Designing an antibody Fv against a Pseudomonas aeruginosa DUF3077 protein

The target is a DUF3077 domain-containing protein from the Pseudomonas aeruginosa group: MKDITTSEYSFDTCGEASKRQLLLSVKQGIDALDALENAVFLIGSAKEPIFSAAMGEQPLEHNPAWLVHHALQTAEAVIYGVIAGMEDKKEGSK

The starting Fv, with VH and VL each numbered sequentially: VH: EVKLEESGGGLVQPGGSMKLSCVASGFKVIKLIYNWVRQSPEKGLEWVAEIEEDFLTEVTYYAESVKGRFTISSDKSKRSVYLQMNNLRAEDTGIYFCSLEYLNRWYWGQGTLVTVSS VL: QAVVTQESALTTSPGETVTLTCRSSTGDVLSGYQVNWVQEKPDHLFTGLIGGTKIRNPGVPARFSGSLIGDKAALTITGAQTDDEAIYFCALWAGNEFVFGGGTKLTVL

Backbone model:
Amino acid sequence: MKDITTSEYSFDTCGEASKRQLLLSVKQGIDALDALENAVFLIGSAKEPIFSAAMGEQPLEHNPAWLVHHALQTAEAVIYGVIAGMEDKKEGSK
Amino acid sequence: EVKLEESGGGLVQPGGSMKLSCVASGFKVIKLIYNWVRQSPEKGLEWVAEIEEDFLTEVTYYAESVKGRFTISSDKSKRSVYLQMNNLRAEDTGIYFCSLEYLNRWYWGQGTLVTVSS
Amino acid sequence: QAVVTQESALTTSPGETVTLTCRSSTGDVLSGYQVNWVQEKPDHLFTGLIGGTKIRNPGVPARFSGSLIGDKAALTITGAQTDDEAIYFCALWAGNEFVFGGGTKLTVL
Repeated sequence: MKDITTSEYSFDTCGEASKRQLLLSVKQGIDALDALENAVFLIGSAKEPIFSAAMGEQPLEHNPAWLVHHALQTAEAVIYGVIAGMEDKKEGSK
Repeated sequence: EVKLEESGGGLVQPGGSMKLSCVASGFKVIKLIYNWVRQSPEKGLEWVAEIEEDFLTEVTYYAESVKGRFTISSDKSKRSVYLQMNNLRAEDTGIYFCSLEYLNRWYWGQGTLVTVSS
Repeated sequence: QAVVTQESALTTSPGETVTLTCRSSTGDVLSGYQVNWVQEKPDHLFTGLIGGTKIRNPGVPARFSGSLIGDKAALTITGAQTDDEAIYFCALWAGNEFVFGGGTKLTVL
């Protein structure tokens, strides 16, 4: 458990879509629990503006909507980095 | 361990149809990108089609040489991807590989031979 | 349309470091392309090595590494072994298509 760390995972398409350029990457070697805690914070932060829009308090559109989307995308990427790290540890280097 | 197994290749006459299958296993997430790639002596490796799977969406892409003739599809419950090939031509002859992009990693099957000949 | 160019053949010796290169006809030096590398052995046995330009598949030996050098993607084998003799292809996504290079035949003598 305490030996599980992230593997590198690239995400966040940017620029010309036809190139599938990925802007960001989850770093290799981050403690899995620390990474997952960060993912939980990102998800929690994304839920607030979504709930506010659902209750009719503030609309969620344009730049704020893109920020929520990015937070969720980043949380997803962090989780994939942890999954990849767990799978890489099982497989080894041989 | 990610594994891919293709099937469905064989001999077919020009103008005929054939359906390839690829069964995939050994992965834990449902966000997957499958490709069909073919190899021939004349053209080397040539990409054929792609299907991107996400929870709510599927997006497909086709090489210009196969648009309108080939259809890529998937069955998430069977972890399978298919290539329906119609109006086959001699230049479609080759070894067809299923490949998978999973967690930024690229996995390949063993291939299935398709021969289009009179 | 992009054309992907690789060395047609390279020769190395066991224990040496060898670098295979891959470039696009578009000349994009820092384009951010996601370059993938795959190894072909007889008979048509393909093994994925590198995805996302530098991410090694599980089980691929650490002597294989991917990088960018100038306007090219590179696959470096540090301490080549005789069983690394194979054909190596790079591929990248451009213009809503995957584009493969012609492959590099690596001979280890």

All structures and outcomes here are computed predictions of the binding interface, and none is measured.

The starting Fv is the reference for the first mutant, which combines VH L103Y with VL Y33W and I55P. VH L103, in CDR-H3, packs against target Y9, Y80, I83 and A84, while VL Y33 lies against target K19 and VL I55 against target E8. The mutant ranks far worse. No reliable complex is predicted, so there are no new contacts to inspect. Larger rings may crowd the interface, and proline may distort CDR-L2, but these effects cannot be separated.

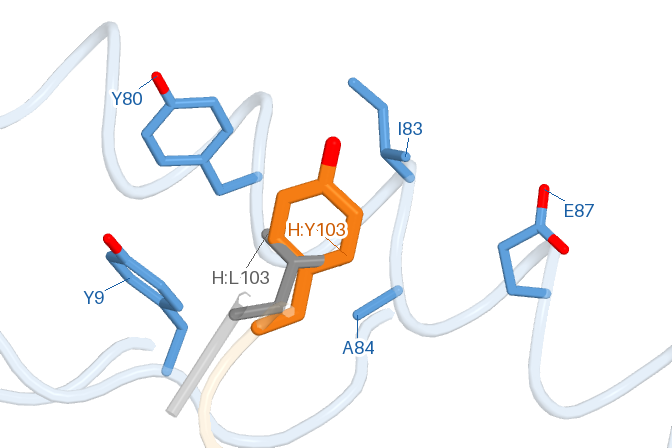
VH L103Y near target Y9, Y80, I83, A84 and E87, with the old side chain gray, the new one orange and target residues blue. In every panel, a dashed line is a polar contact in that particular model; only those that persist from model to model count as bonds in the text.

VH L103W comes with VH E52T and VL N96G. Besides the leucine, this changes VH E52, which forms a salt bridge with target R20, and VL N96, which grazes target S18. Predicted affinity falls sharply, and the binding mode is uncertain. Threonine cannot supply the charge that pairs with arginine, and tryptophan may be too bulky for the leucine's site.

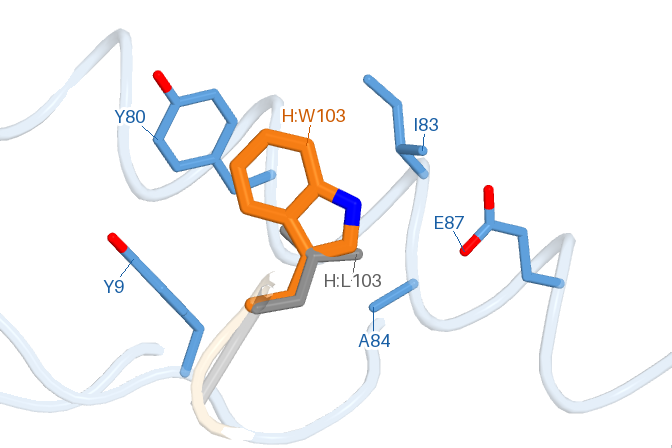
VH L103W beside target Y9, Y80, I83 and A84.

Another mutant joins VH E50T and L103I to VL G32V and I55L. VH E50 is also salt-bridged to target R20, VL G32 brushes target Q21 and L22, and VL I55 rests on target E8. It ranks far worse, again without a dependable placement. Losing an acidic partner for R20 is a plausible cause, though any of the replacements could contribute.

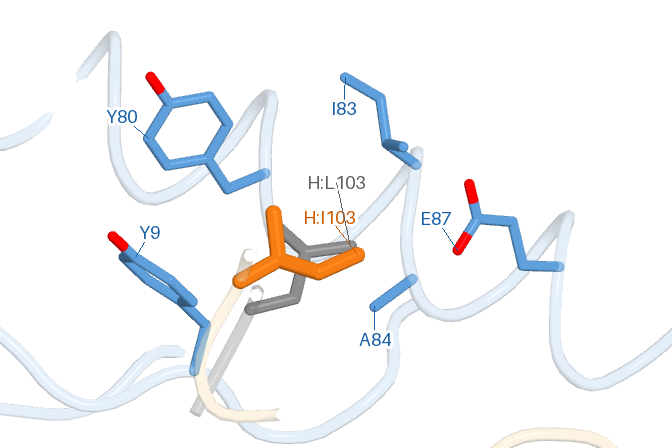
VH L103I with target Y9, Y80, I83 and A84.

VH N104L is tested alone. The asparagine packs against target Y9 and S10 and hydrogen-bonds to the S10 backbone. This replacement is expected to reduce affinity greatly, and the modelled complex becomes unreliable. Leucine is similar in size but has no amide, which suggests that this stretch of target strand needs a polar partner.

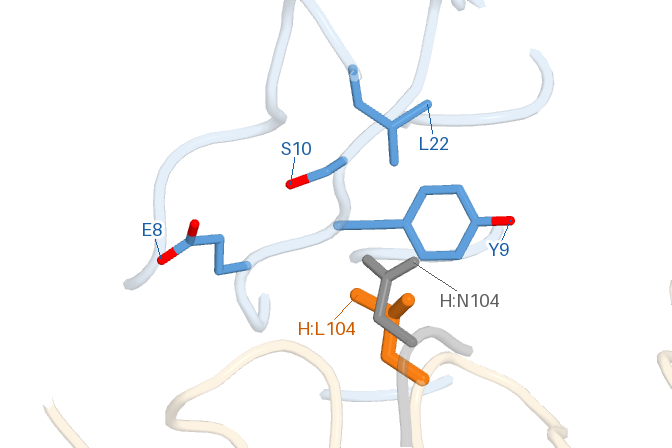
VH N104L beside target E8, Y9, S10 and L22.

VH Y102F and L103F are paired with VL S31N and N96R. VH Y102 packs against target E87 and hydrogen-bonds to it. VL S31 only skims target K19 and Q21, as VL N96 does S18. The combination ranks far worse and yields no trustworthy geometry. Removing the tyrosine's hydroxyl and placing a rigid ring at VH 103 could each be costly.

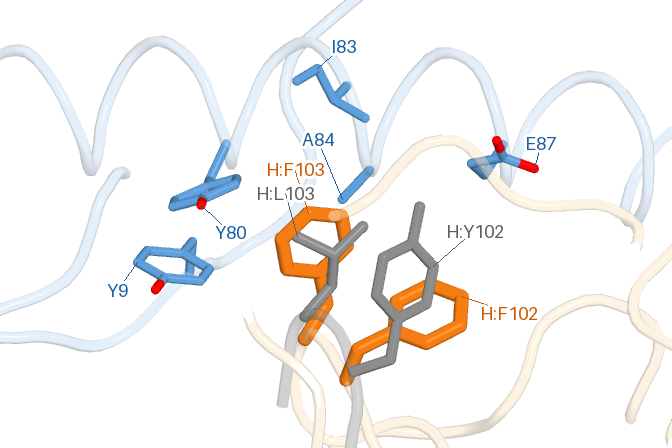
VH Y102F and L103F near target Y9, Y80, I83, A84 and E87.

VH L103S, on its own, shrinks the side chain that lies among target Y9, Y80, I83 and A84. Predicted affinity drops steeply. Although the resulting structure is too uncertain to interpret, the loss belongs to this position. A small polar serine probably cannot cover the hydrophobic patch as leucine does.

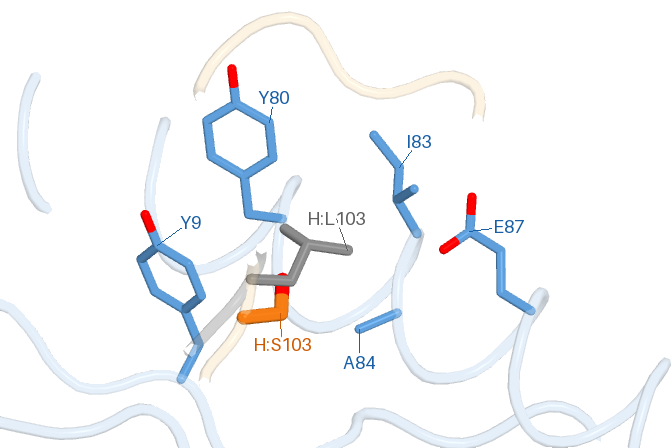
VH L103S facing target Y9, Y80, I83 and A84.

In CDR-H1, VH K28L replaces a lysine that makes only glancing contact with target E87. The mutant ranks better and becomes the reference. The new leucine packs against target I83, apparently trading a poorly used charge for more coverage of the hydrophobic helix face.

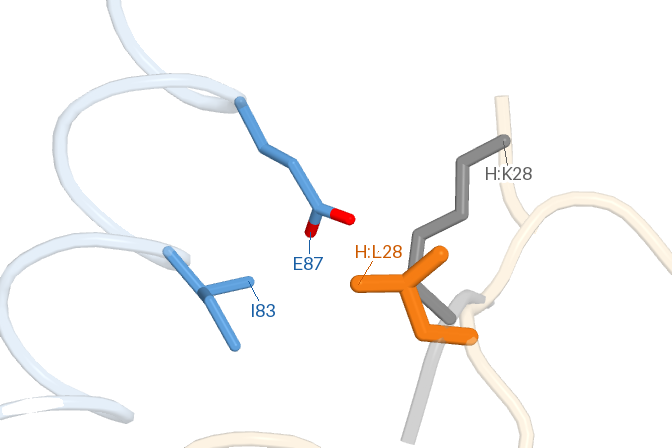
VH K28L near target I83 and E87.

With VH L28 in place, the next mutant adds VH E53Q and VL K54S and E97S. VL K54 forms a salt bridge with target E8, while neither glutamate has a lasting target contact. Predicted affinity is about unchanged, and the reference stays. The serine at VL 54 hardly reaches E8, and packing by VH K31 on target Y80 and VL Q34 on target L22 disappears. New hydrogen bonds, from the VH E1 backbone to target E91 and from VL W93 to the target S18 backbone, may offset those losses.

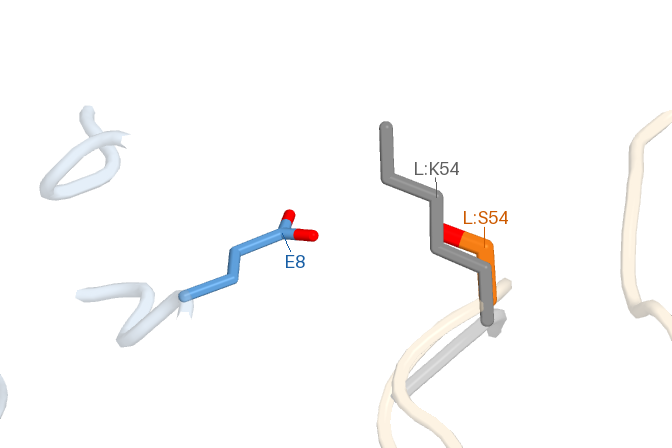
VL K54S beside target E8.

VH L103I is now tried alone. In this reference, the leucine contacts target Y80, I83 and A84. The mutant ranks worse and is dropped. Isoleucine packs against Y9, Y80 and A84 but misses I83. Since the two side chains match in size and hydrophobicity, shape is the likely issue, with isoleucine branching closer to the backbone.

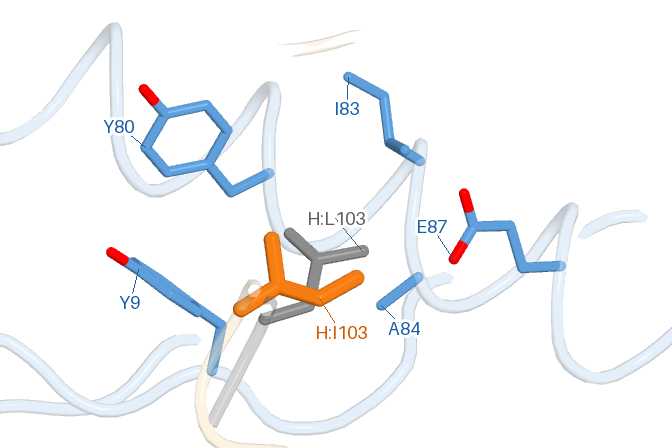
VH L103I among target Y9, Y80, I83, A84 and E87.

VH E53Q and VL K54S return, this time with VL F98L. Of the old residues, only VL K54 holds a steady target contact, its salt bridge to E8. The set is expected to enhance affinity, and all three replacements enter the reference. The salt bridge is again lost, VH Q53 and VL L98 stay off the target, and VL T26 gains a hydrogen bond to target K19. Comparison with the E97S version points toward F98L, perhaps through a shift in the VL loops, but it is never tested alone.

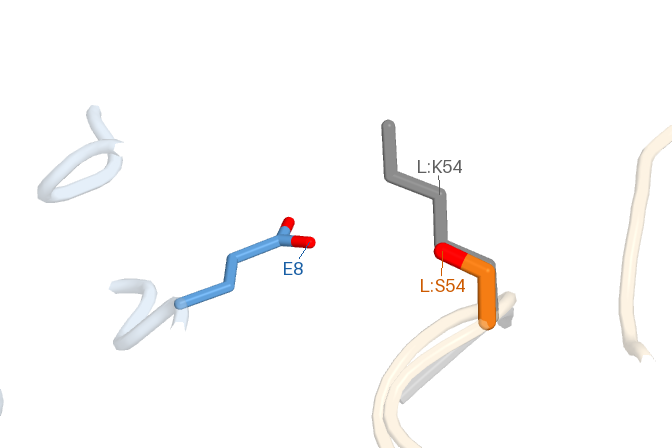
VL K54S and nearby target E8.

The following mutant carries VH V29E, D54E and N104Q with VL Y33H. In the current reference, VH V29 has no steady contact, and VH D54 sits near the like-charged target E76. VH N104 touches target Y9 and bonds to the S10 backbone, while VL Y33 packs against target K19 and Q21. The ranking barely moves, so the reference stands. Glutamine keeps the S10 hydrogen bond, supporting the idea that the amide matters. Histidine preserves the tyrosine's contacts, VH E29 stays off the target, and VH E54 remains close to E76. Hydrogen bonds gained and lost elsewhere may roughly cancel.

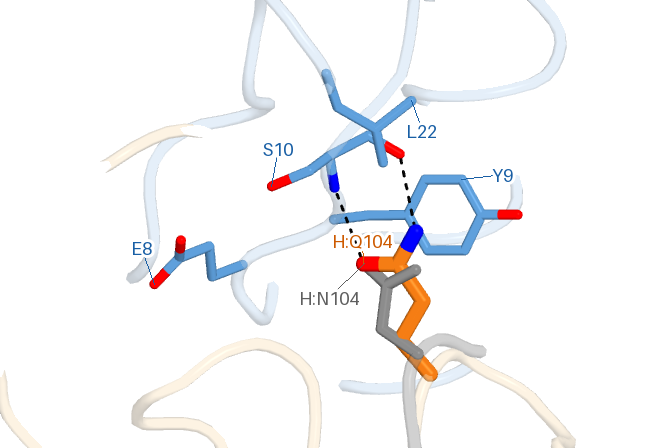
VH N104Q beside target E8, Y9, S10 and L22.

VH D54Y is combined with VL G32I, Y33H and G95Q. VH D54 neighbors target E76, VL G32 shares a backbone hydrogen bond with target L22, VL Y33 covers target K19 and Q21, and VL G95 grazes target S18. Predicted affinity falls a long way. The like-charge pairing is gone, and VL I32 keeps the backbone bond while adding packing on Q21 and L22. However, VL H33 only brushes Q21, VL T26 and W93 lose K19, and VL S31 loses its backbone bond to Q21. Because Y33H was tolerated before, the bulk added at the glycines may be displacing the VL loops.

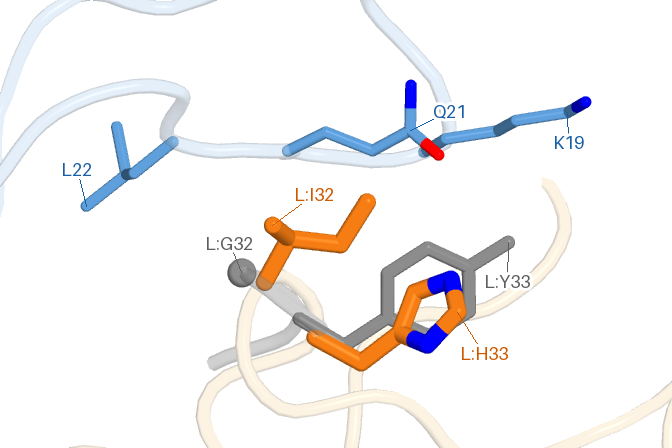
VL G32I and Y33H near target K19, Q21 and L22.

VH Y34W and T57K, together with VL E97S, alter residues that have no persistent contact with the target. The mutant ranks about the same and is not kept. The new side chains make no steady contact either, consistent with the neutral result.

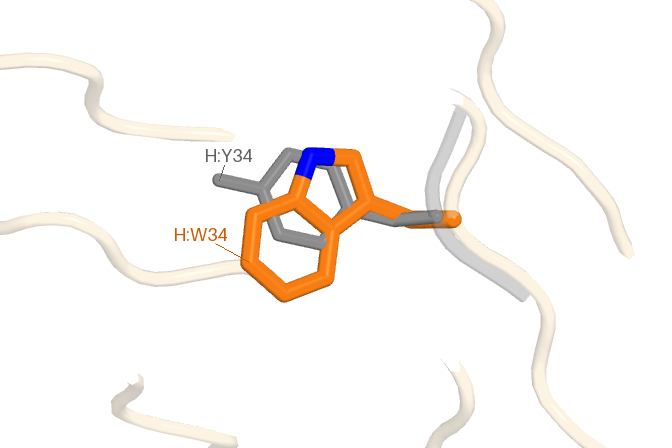
VH Y34W, with no target residue close enough to draw.

VH Y34W and T57K are then combined with VH V29E and W106F. None of the old residues steadily touches the target. Predicted affinity rises, and this mutant becomes the reference. The new residues also stay off the target, so contacts do not explain the gain. W106F is the only replacement not already seen in a neutral mutant, but the effect could depend on the combination.

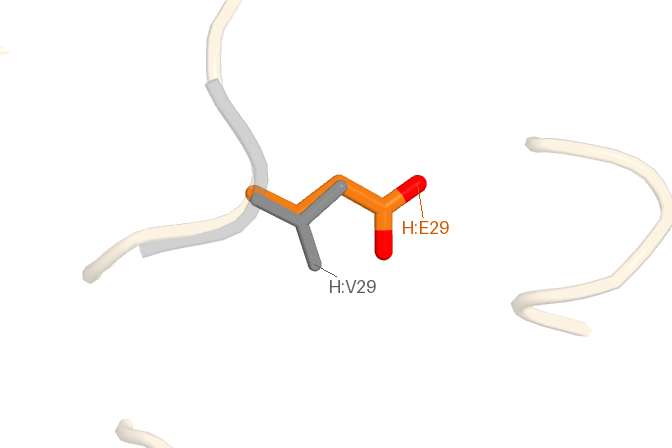
VH V29E, with no target residue within drawing range.

A further mutant brings together VH I30G and VL I55L and N96I. The old side chains pack against target Y80, E8 and S18, respectively. It ranks far worse and is discarded. All three new residues make only marginal contact. VH L28 also loses target I83, VH K31 loses its packing on Y80, and VH Y102 loses its hydrogen bond to E87. New bonds to target S7 and S18 evidently do not compensate. Glycine may loosen CDR-H1 from the helix, though the VL replacements could share the cost.

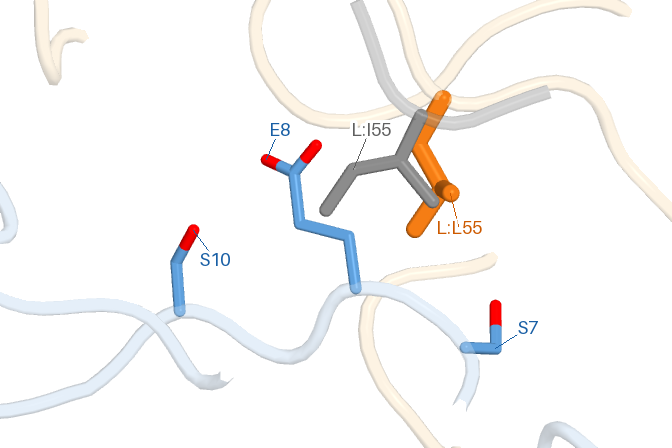
VL I55L near target S7, E8 and S10.

The best design overall carries VH K28L, V29E, Y34W, E53Q, T57K and W106F, with VL K54S and F98L. It ranks far better than the start, and its interface is predicted with confidence.

Its sequence is: VH: EVKLEESGGGLVQPGGSMKLSCVASGFLEIKLIWNWVRQSPEKGLEWVAEIEQDFLKEVTYYAESVKGRFTISSDKSKRSVYLQMNNLRAEDTGIYFCSLEYLNRFYWGQGTLVTVSS VL: QAVVTQESALTTSPGETVTLTCRSSTGDVLSGYQVNWVQEKPDHLFTGLIGGTSIRNPGVPARFSGSLIGDKAALTITGAQTDDEAIYFCALWAGNELVFGGGTKLTVL

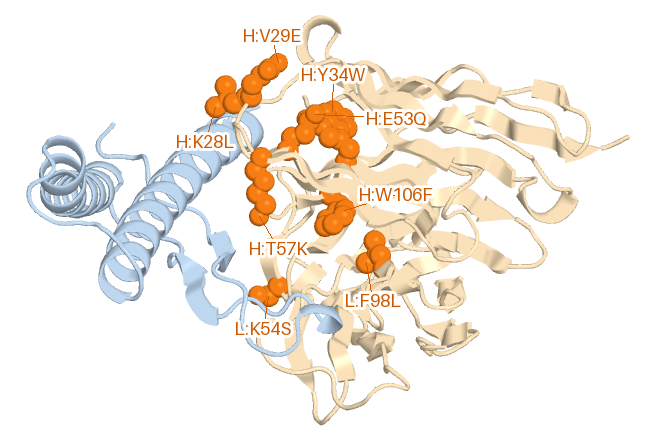
The final complex, with the target pale blue, the binder pale orange and side chains that differ from the start as orange spheres.

The predictions favor hydrophobic coverage of target Y80, I83 and A84, with leucine at VH 103 and VH 28, supported by VH I30 and K31. At VH 103, serine and isoleucine each rank worse alone, and aromatic rings appear only in mutants that rank far worse. VH 104 appears to need an amide for the target S10 backbone: glutamine is tolerated in combination, whereas leucine is costly alone.

Around that core, the models favor keeping VH Y102 on target E87, VH R105 on target D88 and VH E50 on target R20, although none is tested in isolation. VL T26, S31, G32, Y33, Q34, W93 and N96 hold target S18 through L22, and VL I55 rests on target E8. The VL K54 salt bridge appears dispensable, and removing the like charge at VH 54 has no demonstrated benefit. Combinations that enlarge VL G32 or G95, strip the side chain from VH I30, or remove an acidic partner of R20 are best avoided.